# Side-chain substitutions in a minibinder against a DUF2524 family protein

A helical surface on which leucines and isoleucines lie among charged and amide side chains poses a double problem: a binder must cover the hydrocarbon without leaving nearby polar groups buried and unpaired. The DUF2524 family protein from Bacillus timonensis presented such a site to a 93-residue minibinder. Nothing was measured in the laboratory; all structures and effects were computed.

Target sequence: MDKDPQLKEFLEQQIQWCKSQDHILEEIDIKLYEMKRIAEYALEHEFNSEKAKKLNGQLNELINEVHCLEKQLRTIVH

Starting binder: MKEEMKKIKKKLEKEASDEDPSEAKSAISDLLSPFGNLMPLFEEAMEDDDEESERIKKKKKEYAEIIEEIAPLLLELMKKLLEEIEEEKKKKQ

Co-folded model of the target and the binder:
């Protein structure tokens, strides 16, 4: 019974689904920590209106990327 | 934290609106955008979804914790900008 080809294929698909989720989760983690690092750098250095504009672009891009990754995570849910 | 973030957002919007210097208003607005966009990410990370595995639920809690670390950093930057605006007002008088 454990040798059923349809069961094996199902289990292999579940393993690949988990691997895909893990990859998405790792990418989200990396981007969130990058946001933290960027904000910490800004606090440690001179901060003015020009640097605020640059920070806005950097953070919003990362935030949008996390949104996209979260949507991918939801699409993979079975 | 959510209520504190809303209060600071409103205070900064008032300061930007009450001042005429376009550069200071633009700088405050530039930080309000990512600050406001973090709130939906935090709320999504805090949502409990029974269809999600325990591994995903644990990772989402970790994401919420990281976002909670980022938000205060942005608030401190906004306070620095507000202080600079107030000092500029004193110098022009």
């Amino acid at each position: 019974m454990d040798k059923d080809p349809q069961l094996k294929e199902f289990l292999e698909q579940q393993i690949q689904w988990c691997k895909s989720q893990d990859h998405i989760l790792e990418e989200i983690d990396i981007k969130l920590y990058e946001m933290k690092r960027i904000a910490e750098y800004a606090l440690e250095h001179e901060f003015n209106s020009e640097k605020a504009k640059k920070l806005n672009g950097q953070l919003n891009e990362l935030i949008n990327e996390v949104h996209c990754l979260e949507k991918q995570l939801r699409t993979i849910v079975h | 934290m959510k209520e504190e973030m809303k209060k600071i957002k409103k205070k900064l919007e008032k300061e930007a609106s009450d001042e005429d210097p376009s550069e200071a208003k633009s700088a405050i607005s530039d930080l309000l955008s990512p600050f406001g966009n973090l709130m939906p990410l935090f709320e999504e990370a805090m949502e409990d979804d029974d269809e999600e595995s325990e591994r995903i639920k644990k990772k989402k809690k970790e994401y919420a914790e990281i976002i909670e670390e980022i938000a205060p950093l942005l608030l401190e930057l906004m306070k620095k900008l507000l202080e600079e605006i107030e000092e500029e007002k004193k110098k022009k008088q």

The binder used its second and third helices to face the target. Each candidate was compared with the parent sequence, the best design up to that point.

## The two contact helices

Leu41Asp was predicted to decrease affinity sharply. Leu41, on the binder's second helix, had rested against target Ile63, Val66 and His67, whereas the candidate had no reliable binding mode. A short, charged carboxylate was probably a poor cover for this largely nonpolar patch.

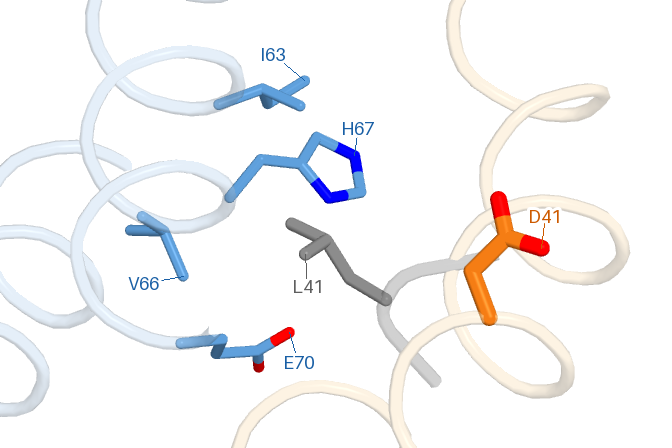
Leu41Asp overlaid on the earlier pose near target Ile63, Val66, His67 and Glu70, with the old side chain gray, the new one orange and target residues blue. The close-ups each come from a single predicted structure, whose polar contacts are dashed; the discussion ignores those that don't recur across predictions.

Glu51Lys + Leu77Phe was computed to be highly unfavorable. Binder Glu51, in the loop between the contact helices, had no stable partner, while Leu77 on the third helix met target Ala42, Leu43 and Phe47. The candidate could not be placed with confidence. The larger ring may have fitted badly, but the charge reversal could also have contributed.

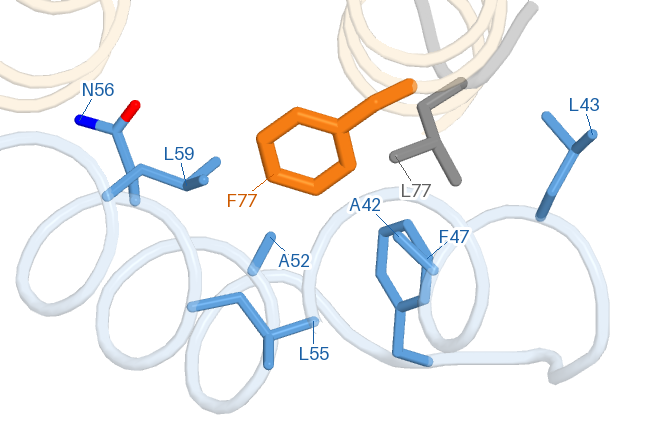
Leu77Phe near target Ala42, Leu43, Phe47 and Leu55.

Pro34Val + Leu41Ser was expected to reduce affinity greatly. Binder Pro34 had lain against target Asn56, Leu59 and Asn60, and no dependable complex emerged once both residues were replaced. Serine offered little hydrocarbon in place of Leu41, although its effect could not be separated from that of the valine.

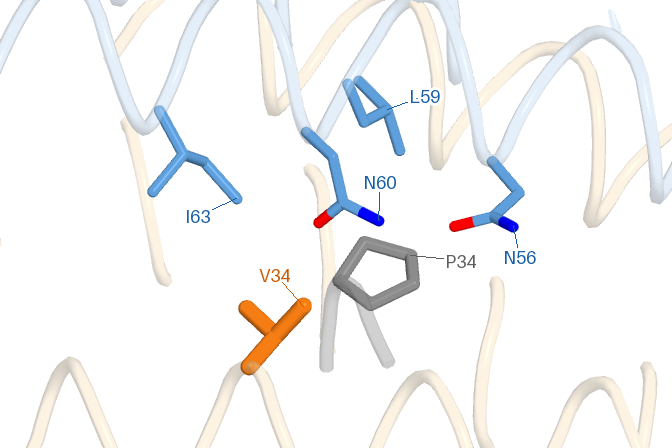
Pro34Val overlaid on the earlier pose near target Asn56, Leu59, Asn60 and Ile63.

With Leu31Glu + Pro34Ala, predicted affinity fell steeply. Leu31, on the second helix, had contacted target Phe47 and Leu55, and the candidate's placement was again uncertain. A charge beside these nonpolar residues was a plausible cause, as was the smaller side chain at position 34.

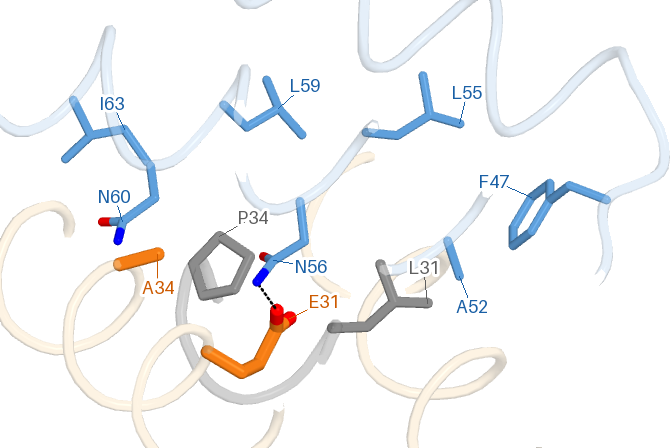
Leu31Glu + Pro34Ala near target Phe47, Leu55, Asn56 and Leu59.

Asn37Tyr produced a large decrease in predicted affinity. Binder Asn37 had hydrogen-bonded to target Asn60 and touched Ile63; tyrosine kept only the latter contact. The binder shifted, and its Ser33 and Pro34 also lost Asn60, suggesting that the bulky ring disrupted a compact polar cluster.

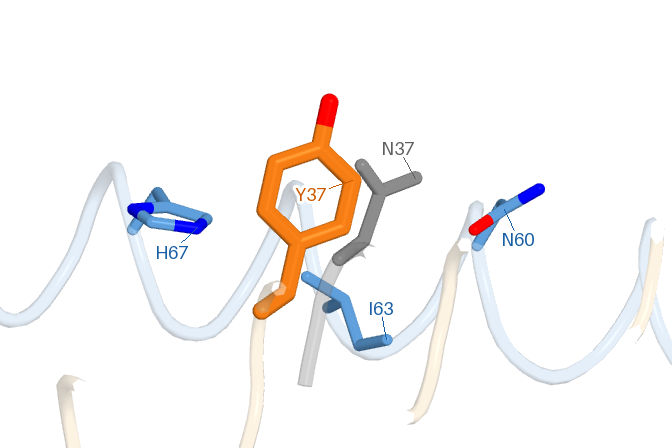
Asn37Tyr near target Asn60, Ile63 and His67.

Tyr63His increased predicted affinity and was carried forward. On the third helix, histidine reproduced tyrosine's hydrogen bond to the backbone of target Leu25 and its packing with Leu25, Ile28, Asp29 and Leu32. The gains lay elsewhere: binder Asp49 and Glu51 reached target His78, and binder Ile67 met target Leu32. The smaller ring may have let the binder settle more closely.

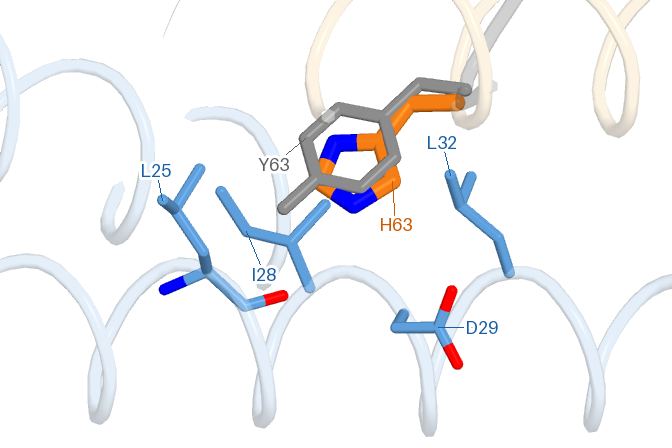
Tyr63His near target Leu25, Ile28, Asp29 and Leu32.

## Around target Phe47 and Asn56

Leu77His was computed to be unfavorable. Histidine retained target Ala42 and Phe47 but lost Leu43, and the binder's second helix lost contacts with target Ser49 and Asn56. A flat, polar ring apparently suited this hydrophobic cluster less well than leucine did.

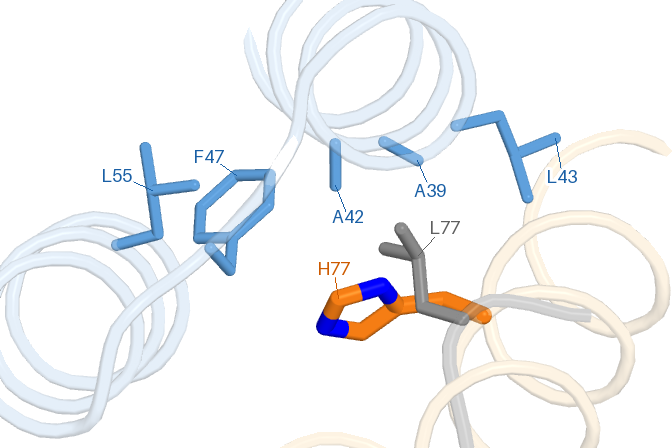
Leu77His near target Ala42, Leu43 and Phe47.

Predicted affinity also decreased with Leu31Thr. Leucine had engaged target Phe47, Ala52 and Leu55, whereas threonine only grazed the first two. The shorter side chain probably lacked the necessary reach, and the hydrogen bond from binder Glu23 to target Ser49 disappeared as well.

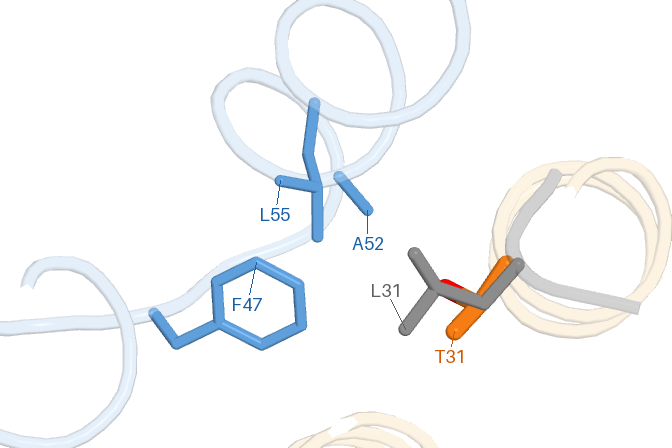
Leu31Thr near target Phe47, Ala52 and Leu55.

Pro34Asn was expected to enhance affinity and entered the parent sequence. Proline had only packed against the target, but asparagine hydrogen-bonded to both the side chain and backbone of target Asn56 while touching Leu59, Asn60 and Ile63. The backbones of binder Ala27 and Leu31 also bonded to Asn56, and binder Glu44 gained a salt bridge with target Arg74. These polar pairings seemed to outweigh the loss of Leu31's packing with target Phe47 and Ala52.

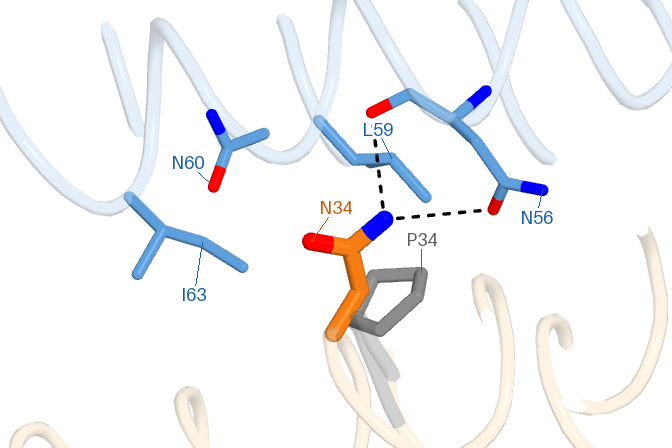
Pro34Asn near target Asn56, Leu59, Asn60 and Ile63.

## The connecting loop and adjoining helices

Pro40Leu + Glu47Arg was computed to be favorable, and both substitutions were kept. Binder position 40 made no persistent target contact before or after, while Arg47 in the loop introduced a positive charge near the like-charged target Arg74. The contacts did not explain the gain. Removing proline may have steadied the second helix, but neither substitution was tested alone.

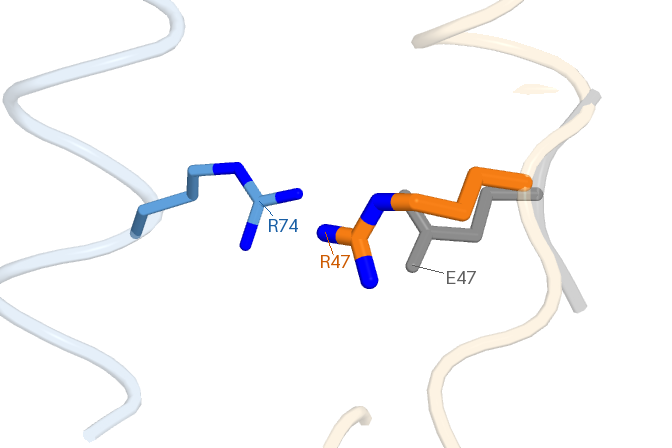
Glu47Arg near target Arg74.

Leu38Met + Glu76Arg lowered predicted affinity substantially. On the second helix, methionine packed with target Met35, Ile63 and Val66, where leucine had only brushed the first two. On the third, arginine kept glutamate's contact with target Leu43. Binder Asn34, however, lost target Leu59 and Asn60, so extra packing in one place may have disturbed it in another. The responsible substitution was not identified.

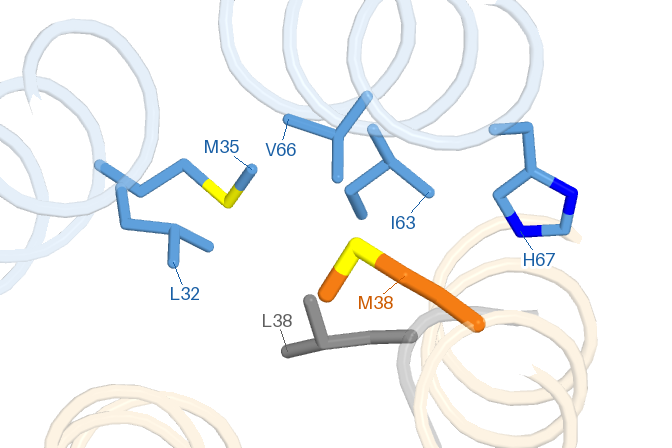
Leu38Met near target Met35, Ile63 and Val66, with the old binder overlaid on the new pose.

Asp49Ser was expected to reduce affinity markedly. The loop aspartate had hydrogen-bonded to target His78, but serine found no lasting partner. Binder Glu51 and Glu52 also lost target His78 and Val77, respectively, suggesting that Asp49 held the loop against the target's C-terminus.

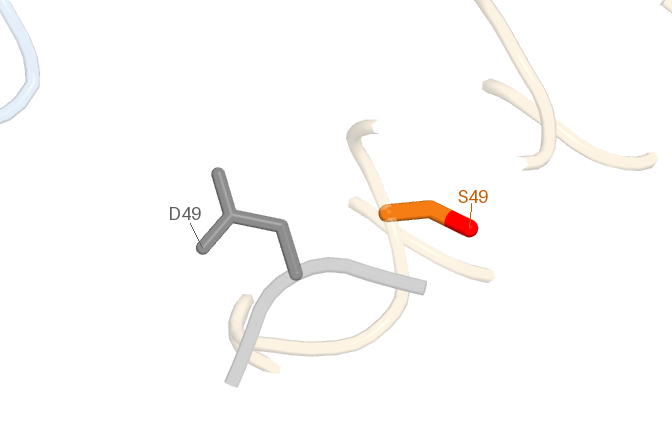
Asp49Ser, with the old binder overlaid on the new pose and no target residue close enough to draw.

Asp49Gln likewise caused a large drop in predicted affinity. Despite its length and hydrogen-bonding capacity, glutamine did not keep the bond to target His78, and binder Asn34 lost a hydrogen bond to target Asn56. Together with the serine result, this suggested that aspartate's charge or geometry mattered beyond polarity alone.

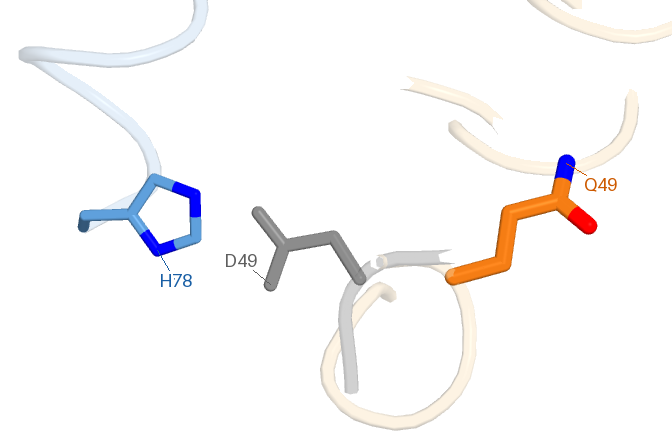
Asp49Gln near target His78.

## Along the length of the interface

Glu23Arg + Leu41Ala was computed to be strongly unfavorable. Binder Glu23, early in the second helix, had formed a salt bridge with target Lys53, which arginine could not replace. Alanine gave up target Ile63 and Val66 and only skimmed His67, Glu70 and Arg74. Either loss could have driven the result.

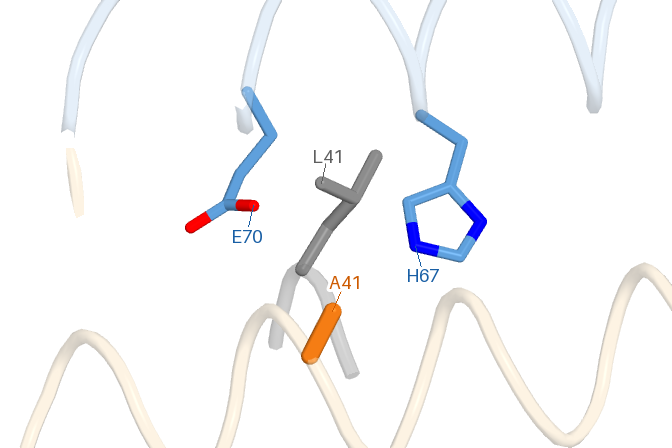
Leu41Ala near target His67 and Glu70, with the old binder overlaid on the new pose.

For Ile70Val + Leu81Phe, both on the third helix, predicted affinity decreased considerably. Valine kept target Lys36 but lost Met35. Phenylalanine kept target Phe47 and Ala52 and exchanged Asn48 for Leu55 and Asn56, while binder Asn34 lost its bond to the Asn56 backbone. The ring may have intruded on that network, though the shortened residue 70 could also have been responsible.

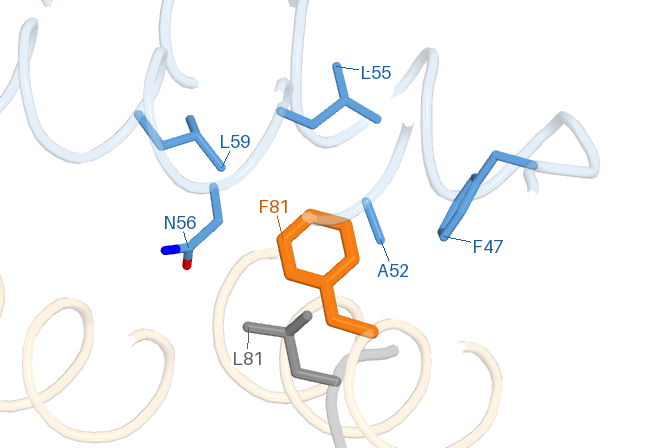
Leu81Phe near target Phe47, Ala52, Leu55 and Asn56, with the old binder overlaid on the new pose.

Leu31Ser + Asp49Tyr was expected to weaken binding greatly. The binder shifted, losing both the backbone hydrogen bond from position 31 to target Asn56 and the bond from position 49 to target His78. Neither new residue held a stable contact. This agreed with earlier results at both positions without isolating either.

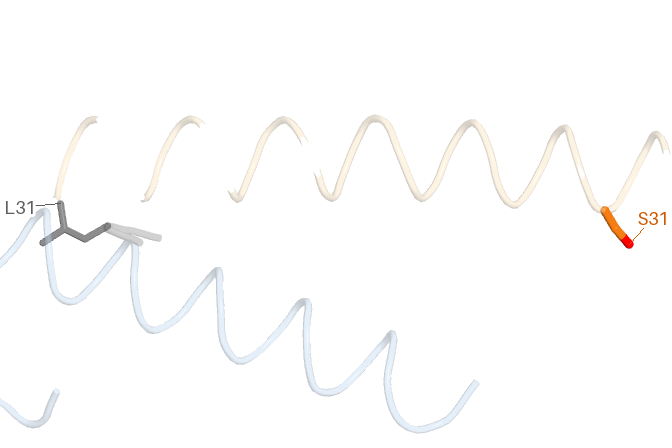
Leu31Ser, with the old binder overlaid on the new pose and no target residue close enough to draw.

Glu76Met left predicted affinity essentially unchanged and was not adopted. Both side chains lay against target Leu43, so glutamate's aliphatic portion probably supplied the available packing already.

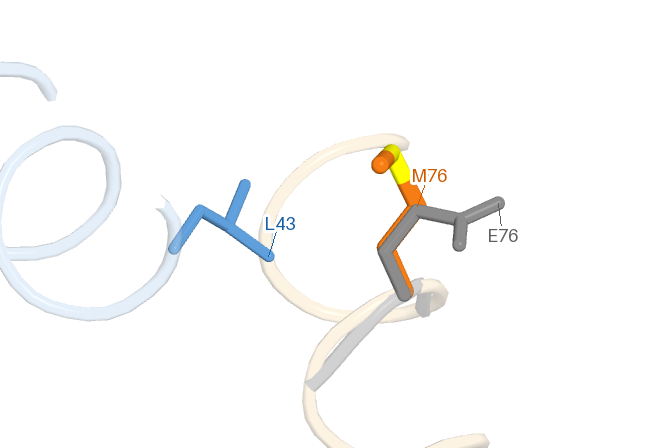
Glu76Met near target Leu43.

Glu44Asp was computed to be unfavorable. Aspartate, late in the second helix, kept the salt bridge with target Arg74, but glutamate's packing against target Glu70 gave way to a close approach of like charges. The extra methylene probably let glutamate reach the arginine while avoiding that repulsion.

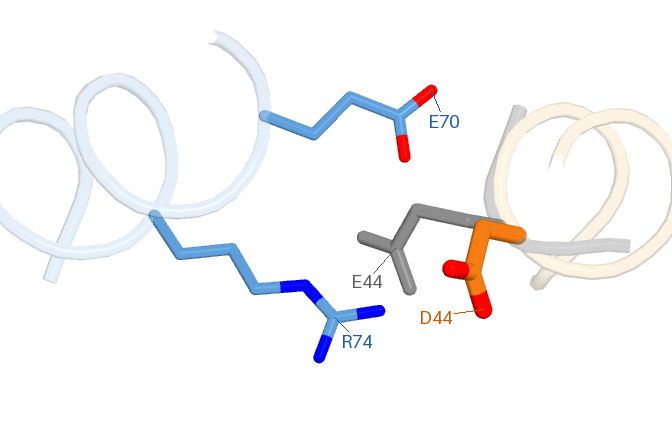
Glu44Asp near target Glu70 and Arg74.

## The resulting interface

The best design carried Pro34Asn + Pro40Leu + Glu47Arg + Tyr63His. Its predicted affinity was much higher than that of the starting binder, and its interface was modelled with confidence.

Final binder: MKEEMKKIKKKLEKEASDEDPSEAKSAISDLLSNFGNLMLLFEEAMRDDDEESERIKKKKKEHAEIIEEIAPLLLELMKKLLEEIEEEKKKKQ

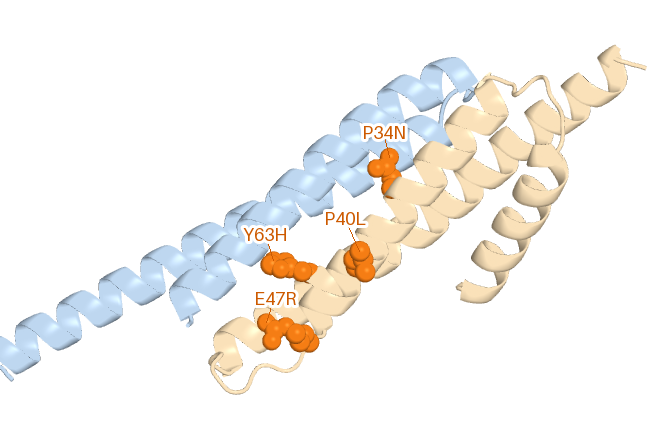
The final complex, with the target pale blue, the binder pale orange and the side chains that differ from the start as orange spheres.

The predictions favored aliphatic side chains over the target's nonpolar patches: binder Leu41 against target Ile63 and Val66, and binder Leu77 against target Ala42, Leu43 and Phe47. Leucine was also preferred at binder position 31, although its final contact was through the backbone. Evidence for keeping binder Ile70, Leu81 and Glu23 came only from paired substitutions.

At polar positions, the predictions favored precise size and chemistry: binder Asn34 for target Asn56, Asn37 over tyrosine near target Asn60, His63 beside target Leu25, Glu44 for target Arg74, and Asp49 for target His78. Binder position 76 tolerated methionine, and the benefit of Leu40 with Arg47 remained unexplained. The changes to avoid, by these predictions, were shortening the interface leucines or making them polar, crowding the target's Asn56 and Asn60 region, and removing the loop carboxylate at binder position 49.